# Fitting an antibody to the easA carrier domain

One serine defines a carrier domain: it bears the phosphopantetheine arm that holds the substrate. Our target is the carrier domain of the nonribosomal peptide synthetase easA from Emericella nidulans, and our binder is an antibody Fv. Every structure and outcome here is computed, with no assay behind it.

Target: EPETLLERQVQQAWADVLRLPPTQIPIEHKSFLSVGGDSITAMHVVSWLRVRGITVAVRDVLESKSVAQLAQTAEVKD

Starting design: VH: EVQLQQSGPELVKPGASVKISCKTSGYTSEDNLIYWVKQSLGKSLEWIGGNLFDLDLPTYKQFFKGKATLTVDKSSSTAYMELRSLTSEDSAVYYCARNEDPFNLAMAFWGQGTSVTVSS VL: DIVMTQSQKFMSTSVGDRVSVTCKSSQNVGNYLAWYQQKPGQSPKALIYSASNRASGVPDHFTGSGSGTDFTLTISNVQSADLAEYFCQQEYNSNFTFGGGTKLEIK

In silico complex, binder last:
């Protein structure tokens, strides 16, 4: 379960982009690649978050070990 | 301004391999994908795959897995596509292309194309 | 694979006319659709991204519309330089696919 709003938004981004229920996207212990992501879907995650005022690098989407870790890299716009 | 310069035409025999280069220049972003596209004579465009330039992390269309290998040499700012076990069905013009940024995945910049002709 | 269908392979028109090129996807792709122009002997050129946004430097007589499964590229006040083949392409998933193309001929 997500502990922050930002973790929920990152989880939802992965879920929407990968066409999976959010319940299949763990907050910890699973990387984007391990849940079925790739370079293209990573770019979609970046775009999904950016239109919602959240900035992450594509490298961080692909290299973070979890939703929680990716959330820690994010920059949030007011 | 972004430019993509591809290697020259190839005339090869069946069973051979070719490696096409795509050198990028001009303004660059670390979040760019390099796409590869096939266009056979009289046919539509076929997406082969995309390679994330900075991580050299390719994604392939299933049909082209085993046929194409996508790589990047960051030190020369060059992406490559190798096509193996060529047949006459592989004769086509091959393009590299690039997106503008992660927000826009459309193929904004295109190379000039590389003609590959496979003949006996 | 998401199949992109351009039902008209050829269209003929005259300078000054308005023409619509259609594209239908086999499933909902939202607005993840691009249009490309390929003039004879040239590389493709991006015209429209995200269904309706003109790419940089594209004249405003090109208009993209639609969402979901039905998309249209409208060329108003057709000019002789618009002689080209037009392709739609979905970027909804990581298996990009193109339409079969529509060749626009200028009478």
């Amino acid at each position: 379960e997500p502990e922050t709003l930002l973790e929920r938004q990152v989880q939802q981004a992965w879920a929407d982009v990968l066409r999976l229920p959010p319940t299949q996207i763990p907050i910890e212990h699973k990387s984007f690649l391990s849940v079925g992501g790739d370079s293209i879907t990573a770019m979609h995650v970046v775009s999904w978050l950016r239109v919602r005022g959240i900035t992450v690098a594509v490298r961080d989407v692909l290299e973070s070990k979890s939703v929680a870790q990716l959330a820690q890299t994010a920059e949030v716009k007011d | 301004e972004v430019q993509l310069q591809q290697s020259g035409p190839e005339l090869v025999k069946p069973g051979a391999s070719v490696k096409i280069s795509c050198k990028t220049s001009g303004y660059t972003s670390e979040d760019n994908l390099i796409y590869w596209v096939k266009q056979s004579l009289g046919k539509s465009l076929e997406w082969i795959g995309g390679n994330l330039f900075d991580l050299d992390l390719p994604t392939y269309k299933q049909f082209f897995k085993g046929k194409a290998t996508l790589t990047v040499d960051k030190s020369s700012s060059t992406a490559y596509m190798e096509l193996r076990s060529l047949t006459s069905e592989d004769s086509a013009v091959y393009y590299c292309a690039r997106n503008e940024d992660p927000f826009n995945l459309a193929m904004a910049f295109w190379g000039q194309g590389t003609s590959v002709t496979v003949s006996s | 694979d998401i199949v992109m269908t351009q039902s008209q392979k050829f269209m003929s028109t005259s300078v000054g006319d308005r023409v619509s090129v259609t594209c239908k996807s086999s499933q909902n792709v939202g607005n993840y659709l691009a249009w490309y122009q390929q003039k004879p002997g040239q590389s493709p050129k991006a015209l429209i991204y995200s269904a309706s946004n003109r790419a940089s430097g594209v004249p405003d007589h090109f208009t993209g519309s639609g969402s979901g499964t039905d998309f249209t590229l409208t060329i108003s006040n057709v000019q002789s330089a618009d002689l080209a083949e037009y392709f739609c392409q979905q970027e909804y998933n990581s298996n990009f696919t193109f339409g079969g193309g529509t060749k626009l001929e200028i009478k």

Numbering is sequential along each chain. Antibody residues are marked heavy or light; all others are the target's. Each step is compared with the working design, the best so far.

## Step 1

Problem: Where do light Tyr32→Asp (CDR-L1) and light Tyr92→Phe (CDR-L3) land relative to the working design?

Solution: On par, by prediction. Light Asp32 nearly loses His44, while light Phe92 still lies against Arg19 without the tyrosine's hydrogen bond. That hydroxyl seems dispensable. Neither substitution is kept.

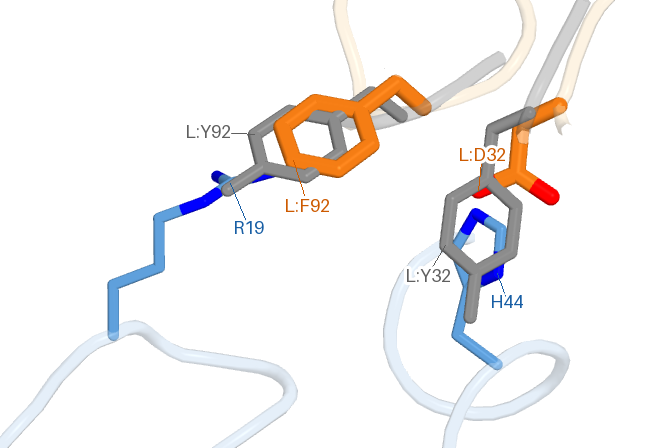
Light Tyr32→Asp and Tyr92→Phe near Arg19 and His44, with old side chains gray, new ones orange and target residues blue. Each close-up shows one of several predicted models, with close polar atoms joined by dashes; some don't hold up in repeat predictions, and the text doesn't count them.

## Step 2

Problem: Do heavy Leu33→Val (CDR-H1) and light Ser94→Asn (CDR-L3) make the binder less effective?

Solution: No, it is predicted to be about equally effective. The shorter heavy Val33 keeps Met43 but loses Ile40. Light Asn94 preserves the hydrogen bond to Asp38 and adds Thr41, perhaps compensating. The working design stands.

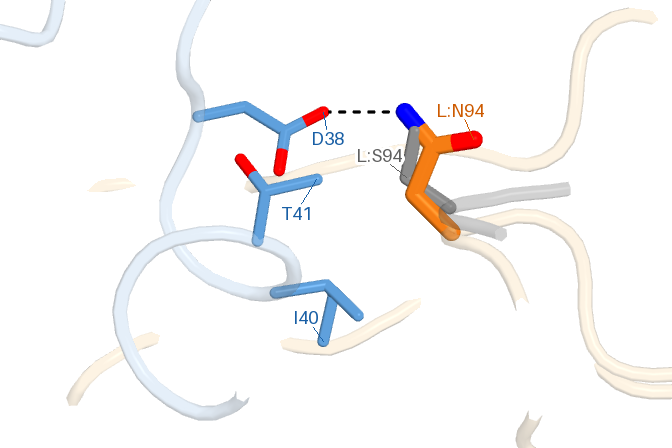
Light Ser94→Asn beside Asp38, Ile40 and Thr41.

## Step 3

Problem: Are heavy Leu55→Val (CDR-H2) and light Tyr92→Lys likely to hurt the interaction?

Solution: Yes, weaker binding is expected, and both are dropped. Heavy Val55 trades Arg59 and Leu62 for Val58. Light Lys92 loses the hydrogen bond to Arg19 and scarcely reaches it, plausibly because like charges repel.

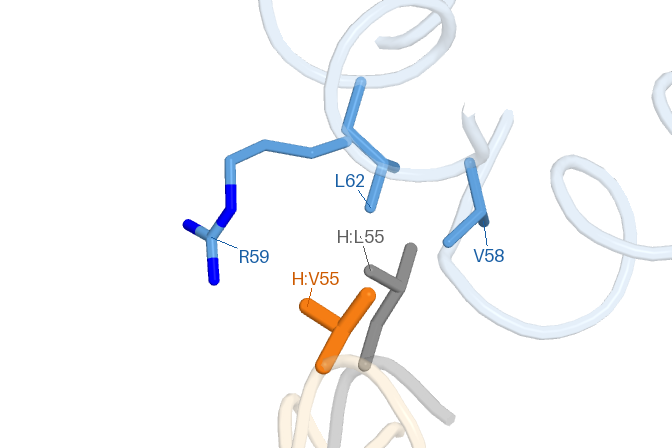
Heavy Leu55→Val near Val58, Arg59 and Leu62, with the old binder laid onto the new pose.

## Step 4

Problem: Where do heavy Leu105→Val (CDR-H3) and light Ser94→Thr place the variant?

Solution: Below the working design in predicted binding, so neither stays. Heavy Val105 retains Met43 and His44. Light Thr94 touches Asp38 and Ile40 but loses the hydrogen bond to Asp38; its extra methyl may misalign the hydroxyl.

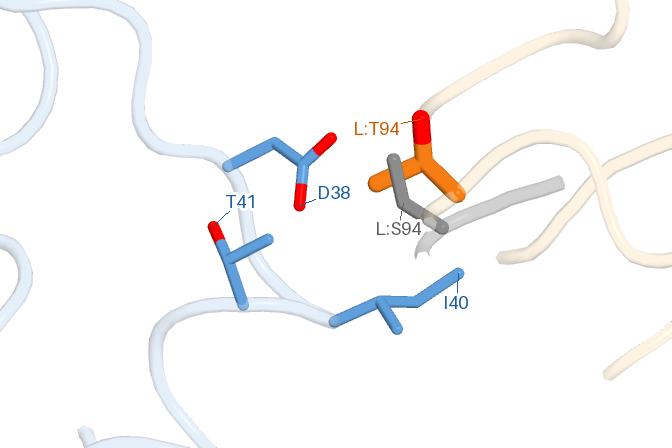
Light Ser94→Thr beside Asp38, Ile40 and Thr41.

## Step 5

Problem: Do heavy Leu33→His and heavy Leu57→Lys (CDR-H2) render the binder less effective?

Solution: Yes, the prediction is worse, and we discard both. Heavy His33 keeps Ile40 and Met43 and gains hydrogen bonds to Ser39. Heavy Lys57, however, loses Leu62 and the backbone hydrogen bond to Ser39. A charge probably suits this nonpolar spot poorly.

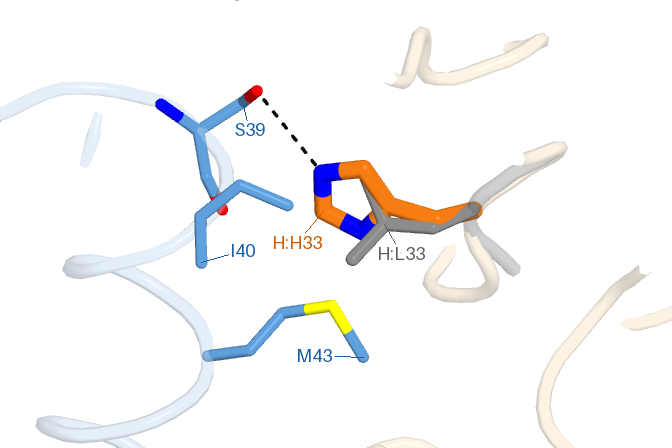
Heavy Leu33→His among Ser39, Ile40 and Met43.

## Step 6

Problem: Should we expect heavy Ser29→Phe (CDR-H1) and heavy Leu57→Ile to hurt?

Solution: No, predicted binding stays about the same. Heavy position 29 has no steady target contact either way. Heavy Ile57 loses Leu62 but keeps the backbone bond to Ser39, while heavy Thr59 gains hydrogen bonds to that serine, possibly offsetting the loss. Neither is adopted.

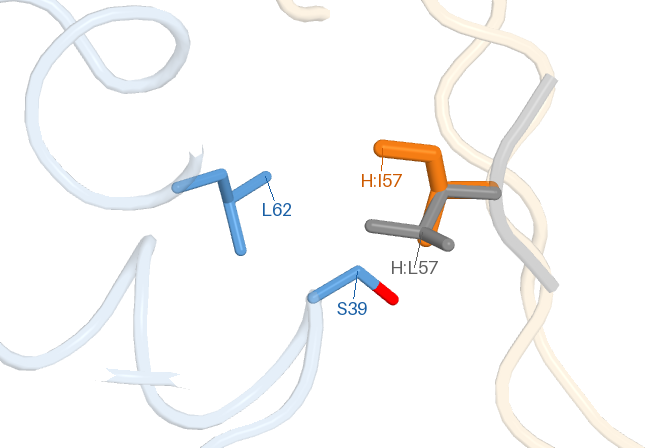
Heavy Leu57→Ile near Ser39 and Leu62.

## Step 7

Problem: How do heavy Leu52→Phe (CDR-H2) and light Ser94→Asn compare with the working design?

Solution: They fall below it in the model and are dropped. Heavy Phe52 extends from Val58 to Ser39 and Met43, but heavy Leu33 loses Ile40 and Met43, suggesting crowding. Light Asn94 now bonds to Asp38 through its backbone. It was tolerated in step 2, so suspicion leans toward the ring.

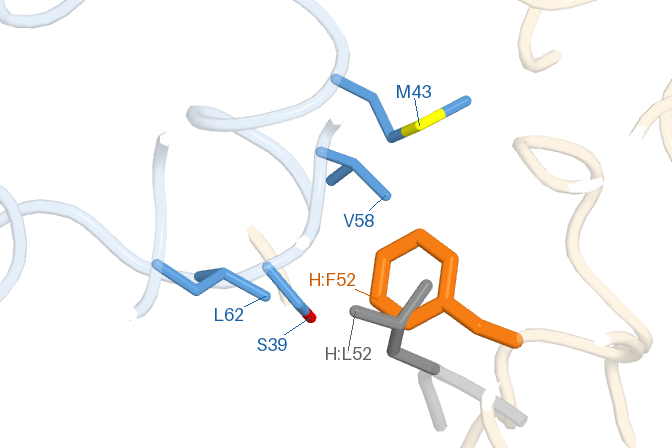
Heavy Leu52→Phe among Ser39, Met43, Val58 and Leu62.

## Step 8

Problem: Is the binder less effective with heavy Tyr35→Trp (CDR-H1) and heavy Leu52→Gln?

Solution: Yes, far less by prediction, and both are rejected. Heavy Tyr35 grazed Ile40 and heavy Leu52 lay against Val58; now the model cannot place the antibody reliably. Added bulk or polarity beside these nonpolar residues may be responsible.

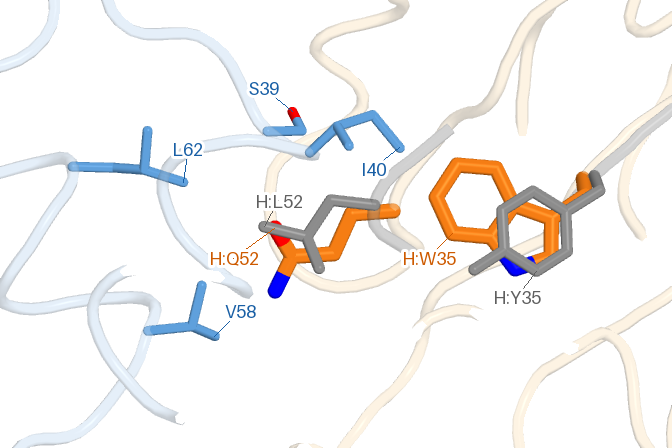
Heavy Tyr35→Trp and Leu52→Gln laid onto the earlier design's pose, near Ser39, Ile40, Val58 and Leu62.

## Step 9

Problem: Are heavy Leu57→Met and heavy Asn99→Asp (CDR-H3) likely to harm the interaction?

Solution: No, they are predicted to help, and both enter the working design. Heavy Met57 keeps Leu62 and the backbone bond to Ser39; heavy Asp99 loses a faint touch on Met43. Meanwhile heavy Tyr35 settles against Ile40, and heavy Leu52 against Ser39 and Met43. Flexible methionine may allow a closer fit, though neither substitution is isolated.

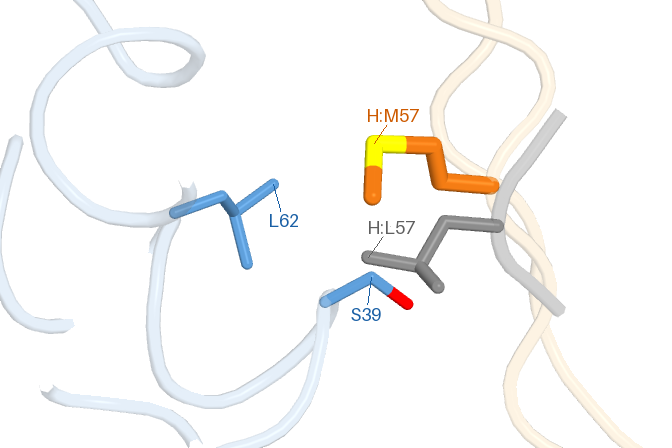
Heavy Leu57→Met near Ser39 and Leu62.

## Step 10

Problem: Where do heavy Pro58→Val (CDR-H2) and light Tyr92→Leu leave us?

Solution: Far below the working design in predicted binding, so neither stays. Heavy Val58 loses the proline's faint contact with Ser39, and light Leu92 touches Arg19 without the backbone hydrogen bond. The pose shifts, gaining salt bridges to Arg59 but shedding packing around Ile40 and Met43. The proline's rigidity or the aromatic ring may have steadied it.

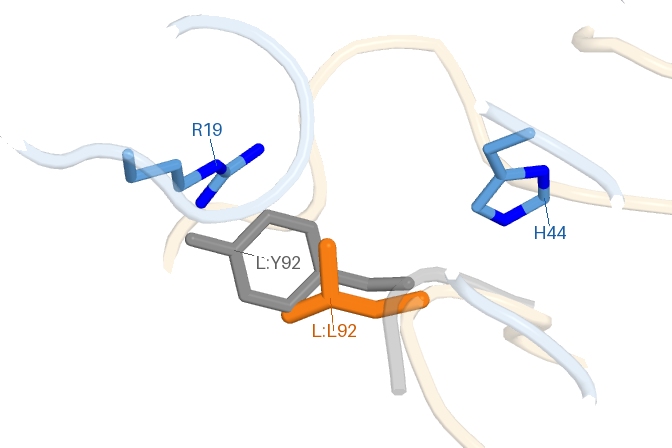
Light Tyr92→Leu near Arg19 and His44, with the old binder laid onto the new pose.

## Step 11

Problem: Do heavy Tyr35→Arg and heavy Leu52→Ser make the binder less effective?

Solution: Yes, the prediction is far worse, with no dependable pose, and both are discarded. The original side chains covered Ser39, Ile40, Met43 and Val58. A charge and a small hydroxyl are probably poor partners for this largely nonpolar surface.

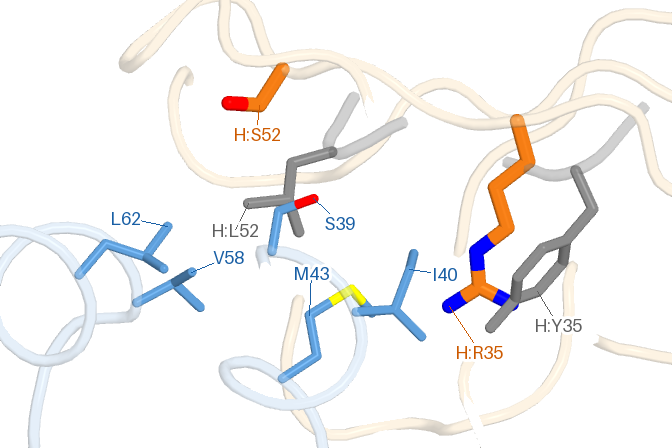
Heavy Tyr35→Arg and Leu52→Ser near Ser39, Ile40, Met43 and Val58.

## Step 12

Problem: Would heavy Ser29→Phe and heavy Asp101→Asn (CDR-H3) hurt the interaction?

Solution: No, the model expects them to help, and both are carried forward. Neither new residue steadily touches the target; heavy Asp101 only brushed Ser47. Yet heavy Glu30 gains a salt bridge to Arg50, and heavy Pro102 gains Arg50 packing and a backbone hydrogen bond to Ser47. The benefit looks indirect, perhaps through loop shape.

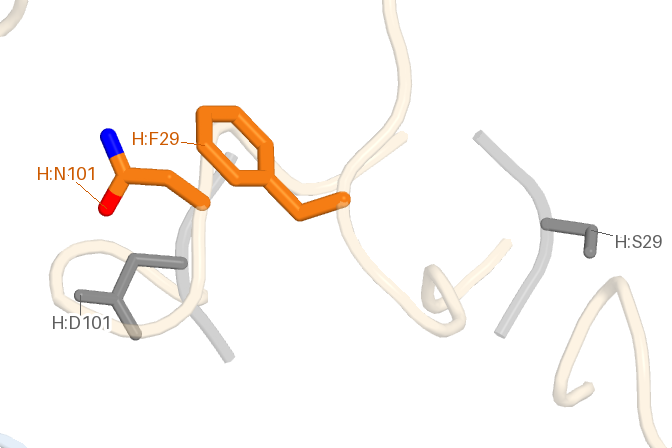
Heavy Ser29→Phe and Asp101→Asn, with the old binder laid onto the new pose and no target residue close enough to draw.

## Step 13

Problem: Where does a variant with heavy Phe29→Ser and heavy Met57→Ala land?

Solution: Below the working design, by prediction, so both are dropped. Heavy Ala57 keeps the backbone bond to Ser39 but cannot reach Leu62. Heavy position 29 still has no steady contact, yet CDR-H3 loses its Ser47 bond and Arg50 packing. Either substitution could contribute.

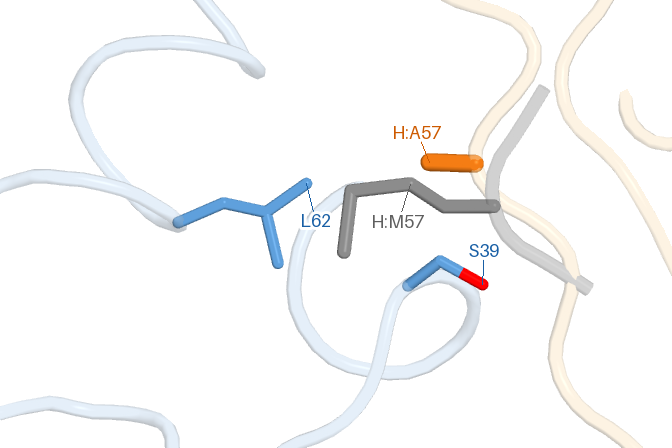
Heavy Met57→Ala near Ser39 and Leu62.

## Step 14

Problem: Do heavy Leu33→Phe and light Ser94→Pro reduce the binder's effectiveness?

Solution: Yes, greatly in the model, which finds no trustworthy pose. The larger ring may not fit where heavy Leu33 met Ile40 and Met43, and proline cannot donate the hydrogen bond light Ser94 made to Asp38. Neither is kept.

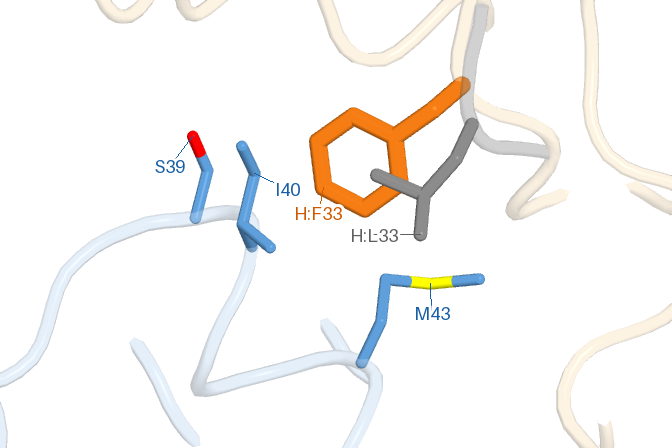
Heavy Leu33→Phe near Ser39, Ile40 and Met43.

## Step 15

Problem: Are heavy Pro102→Ile (CDR-H3) and light Tyr92→Phe likely to hurt?

Solution: No, they are predicted to help, and both join the working design. Heavy Ile102 keeps the backbone bond to Ser47 and trades Arg50 for packing against Met43, Val46 and Ser47, a natural setting for a branched hydrocarbon. Light Phe92 preserves the packing and backbone bond with Arg19. The contacts point toward the isoleucine, though it is never tested alone.

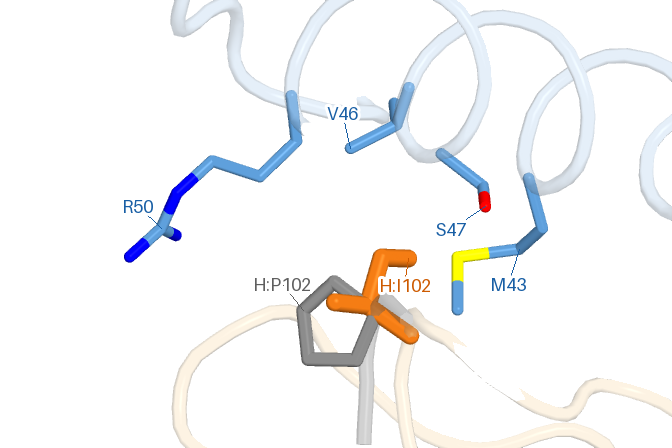
Heavy Pro102→Ile among Met43, Val46, Ser47 and Arg50.

## Step 16

Problem: Where do heavy Leu55→Ile and light Glu91→Thr (CDR-L3) land?

Solution: Far below the working design in predicted binding, and both are rejected. Heavy Ile55 keeps Arg59 and trades Val58 for Leu62; light position 91 only grazes Arg19 either way. Elsewhere, heavy Ile102 loses its Ser47 bond and heavy Asp31 loses Met43. These modest changes do not readily explain so large a drop.

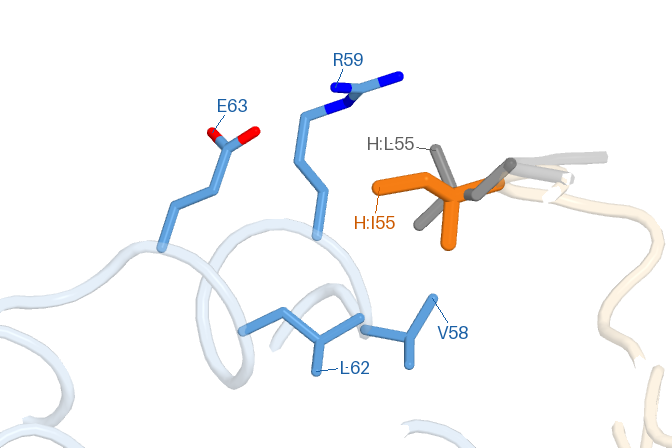
Heavy Leu55→Ile near Val58, Arg59, Leu62 and Glu63.

## What this target wants

The best design comes from step 15. It carries heavy Ser29→Phe, Leu57→Met, Asn99→Asp, Asp101→Asn and Pro102→Ile, plus light Tyr92→Phe. Its interface is confidently modelled, and it is predicted to bind far better than the start.

Final design: VH: EVQLQQSGPELVKPGASVKISCKTSGYTFEDNLIYWVKQSLGKSLEWIGGNLFDLDMPTYKQFFKGKATLTVDKSSSTAYMELRSLTSEDSAVYYCARDENIFNLAMAFWGQGTSVTVSS VL: DIVMTQSQKFMSTSVGDRVSVTCKSSQNVGNYLAWYQQKPGQSPKALIYSASNRASGVPDHFTGSGSGTDFTLTISNVQSADLAEYFCQQEFNSNFTFGGGTKLEIK

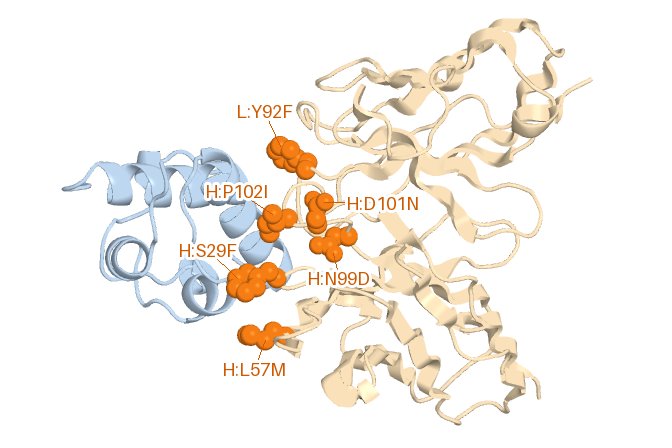
The final complex, target pale blue and binder pale orange, with side chains that differ from the start as orange spheres.

The predictions favor close-fitting nonpolar cover for Ile40, Met43 and Val46: leucine at heavy 33, 52 and 105, isoleucine at heavy 102, and aromatic rings at heavy 47 and light 96. Heavy Leu55 and Met57 extend that cover to Val58, Arg59 and Leu62.

Around this center, they favor hydrogen bonds to Ser39 from heavy Thr59 and the heavy 57 backbone, to Ser47 from the heavy 102 backbone, and to Asp38 from a small polar residue at light 94. Arg19 suits an aromatic ring at light 92, while Arg50 pairs with heavy Glu30 and Phe103.

Since substitutions come in pairs, the warnings are tentative. The predictions disfavor phenylalanine at heavy 33 or 52, polar replacements at heavy 52, tryptophan or arginine at heavy 35, beta-branching at heavy 55, lysine or alanine at heavy 57, nonaromatic residues at light 92, and losing the Asp38 bond at light 94.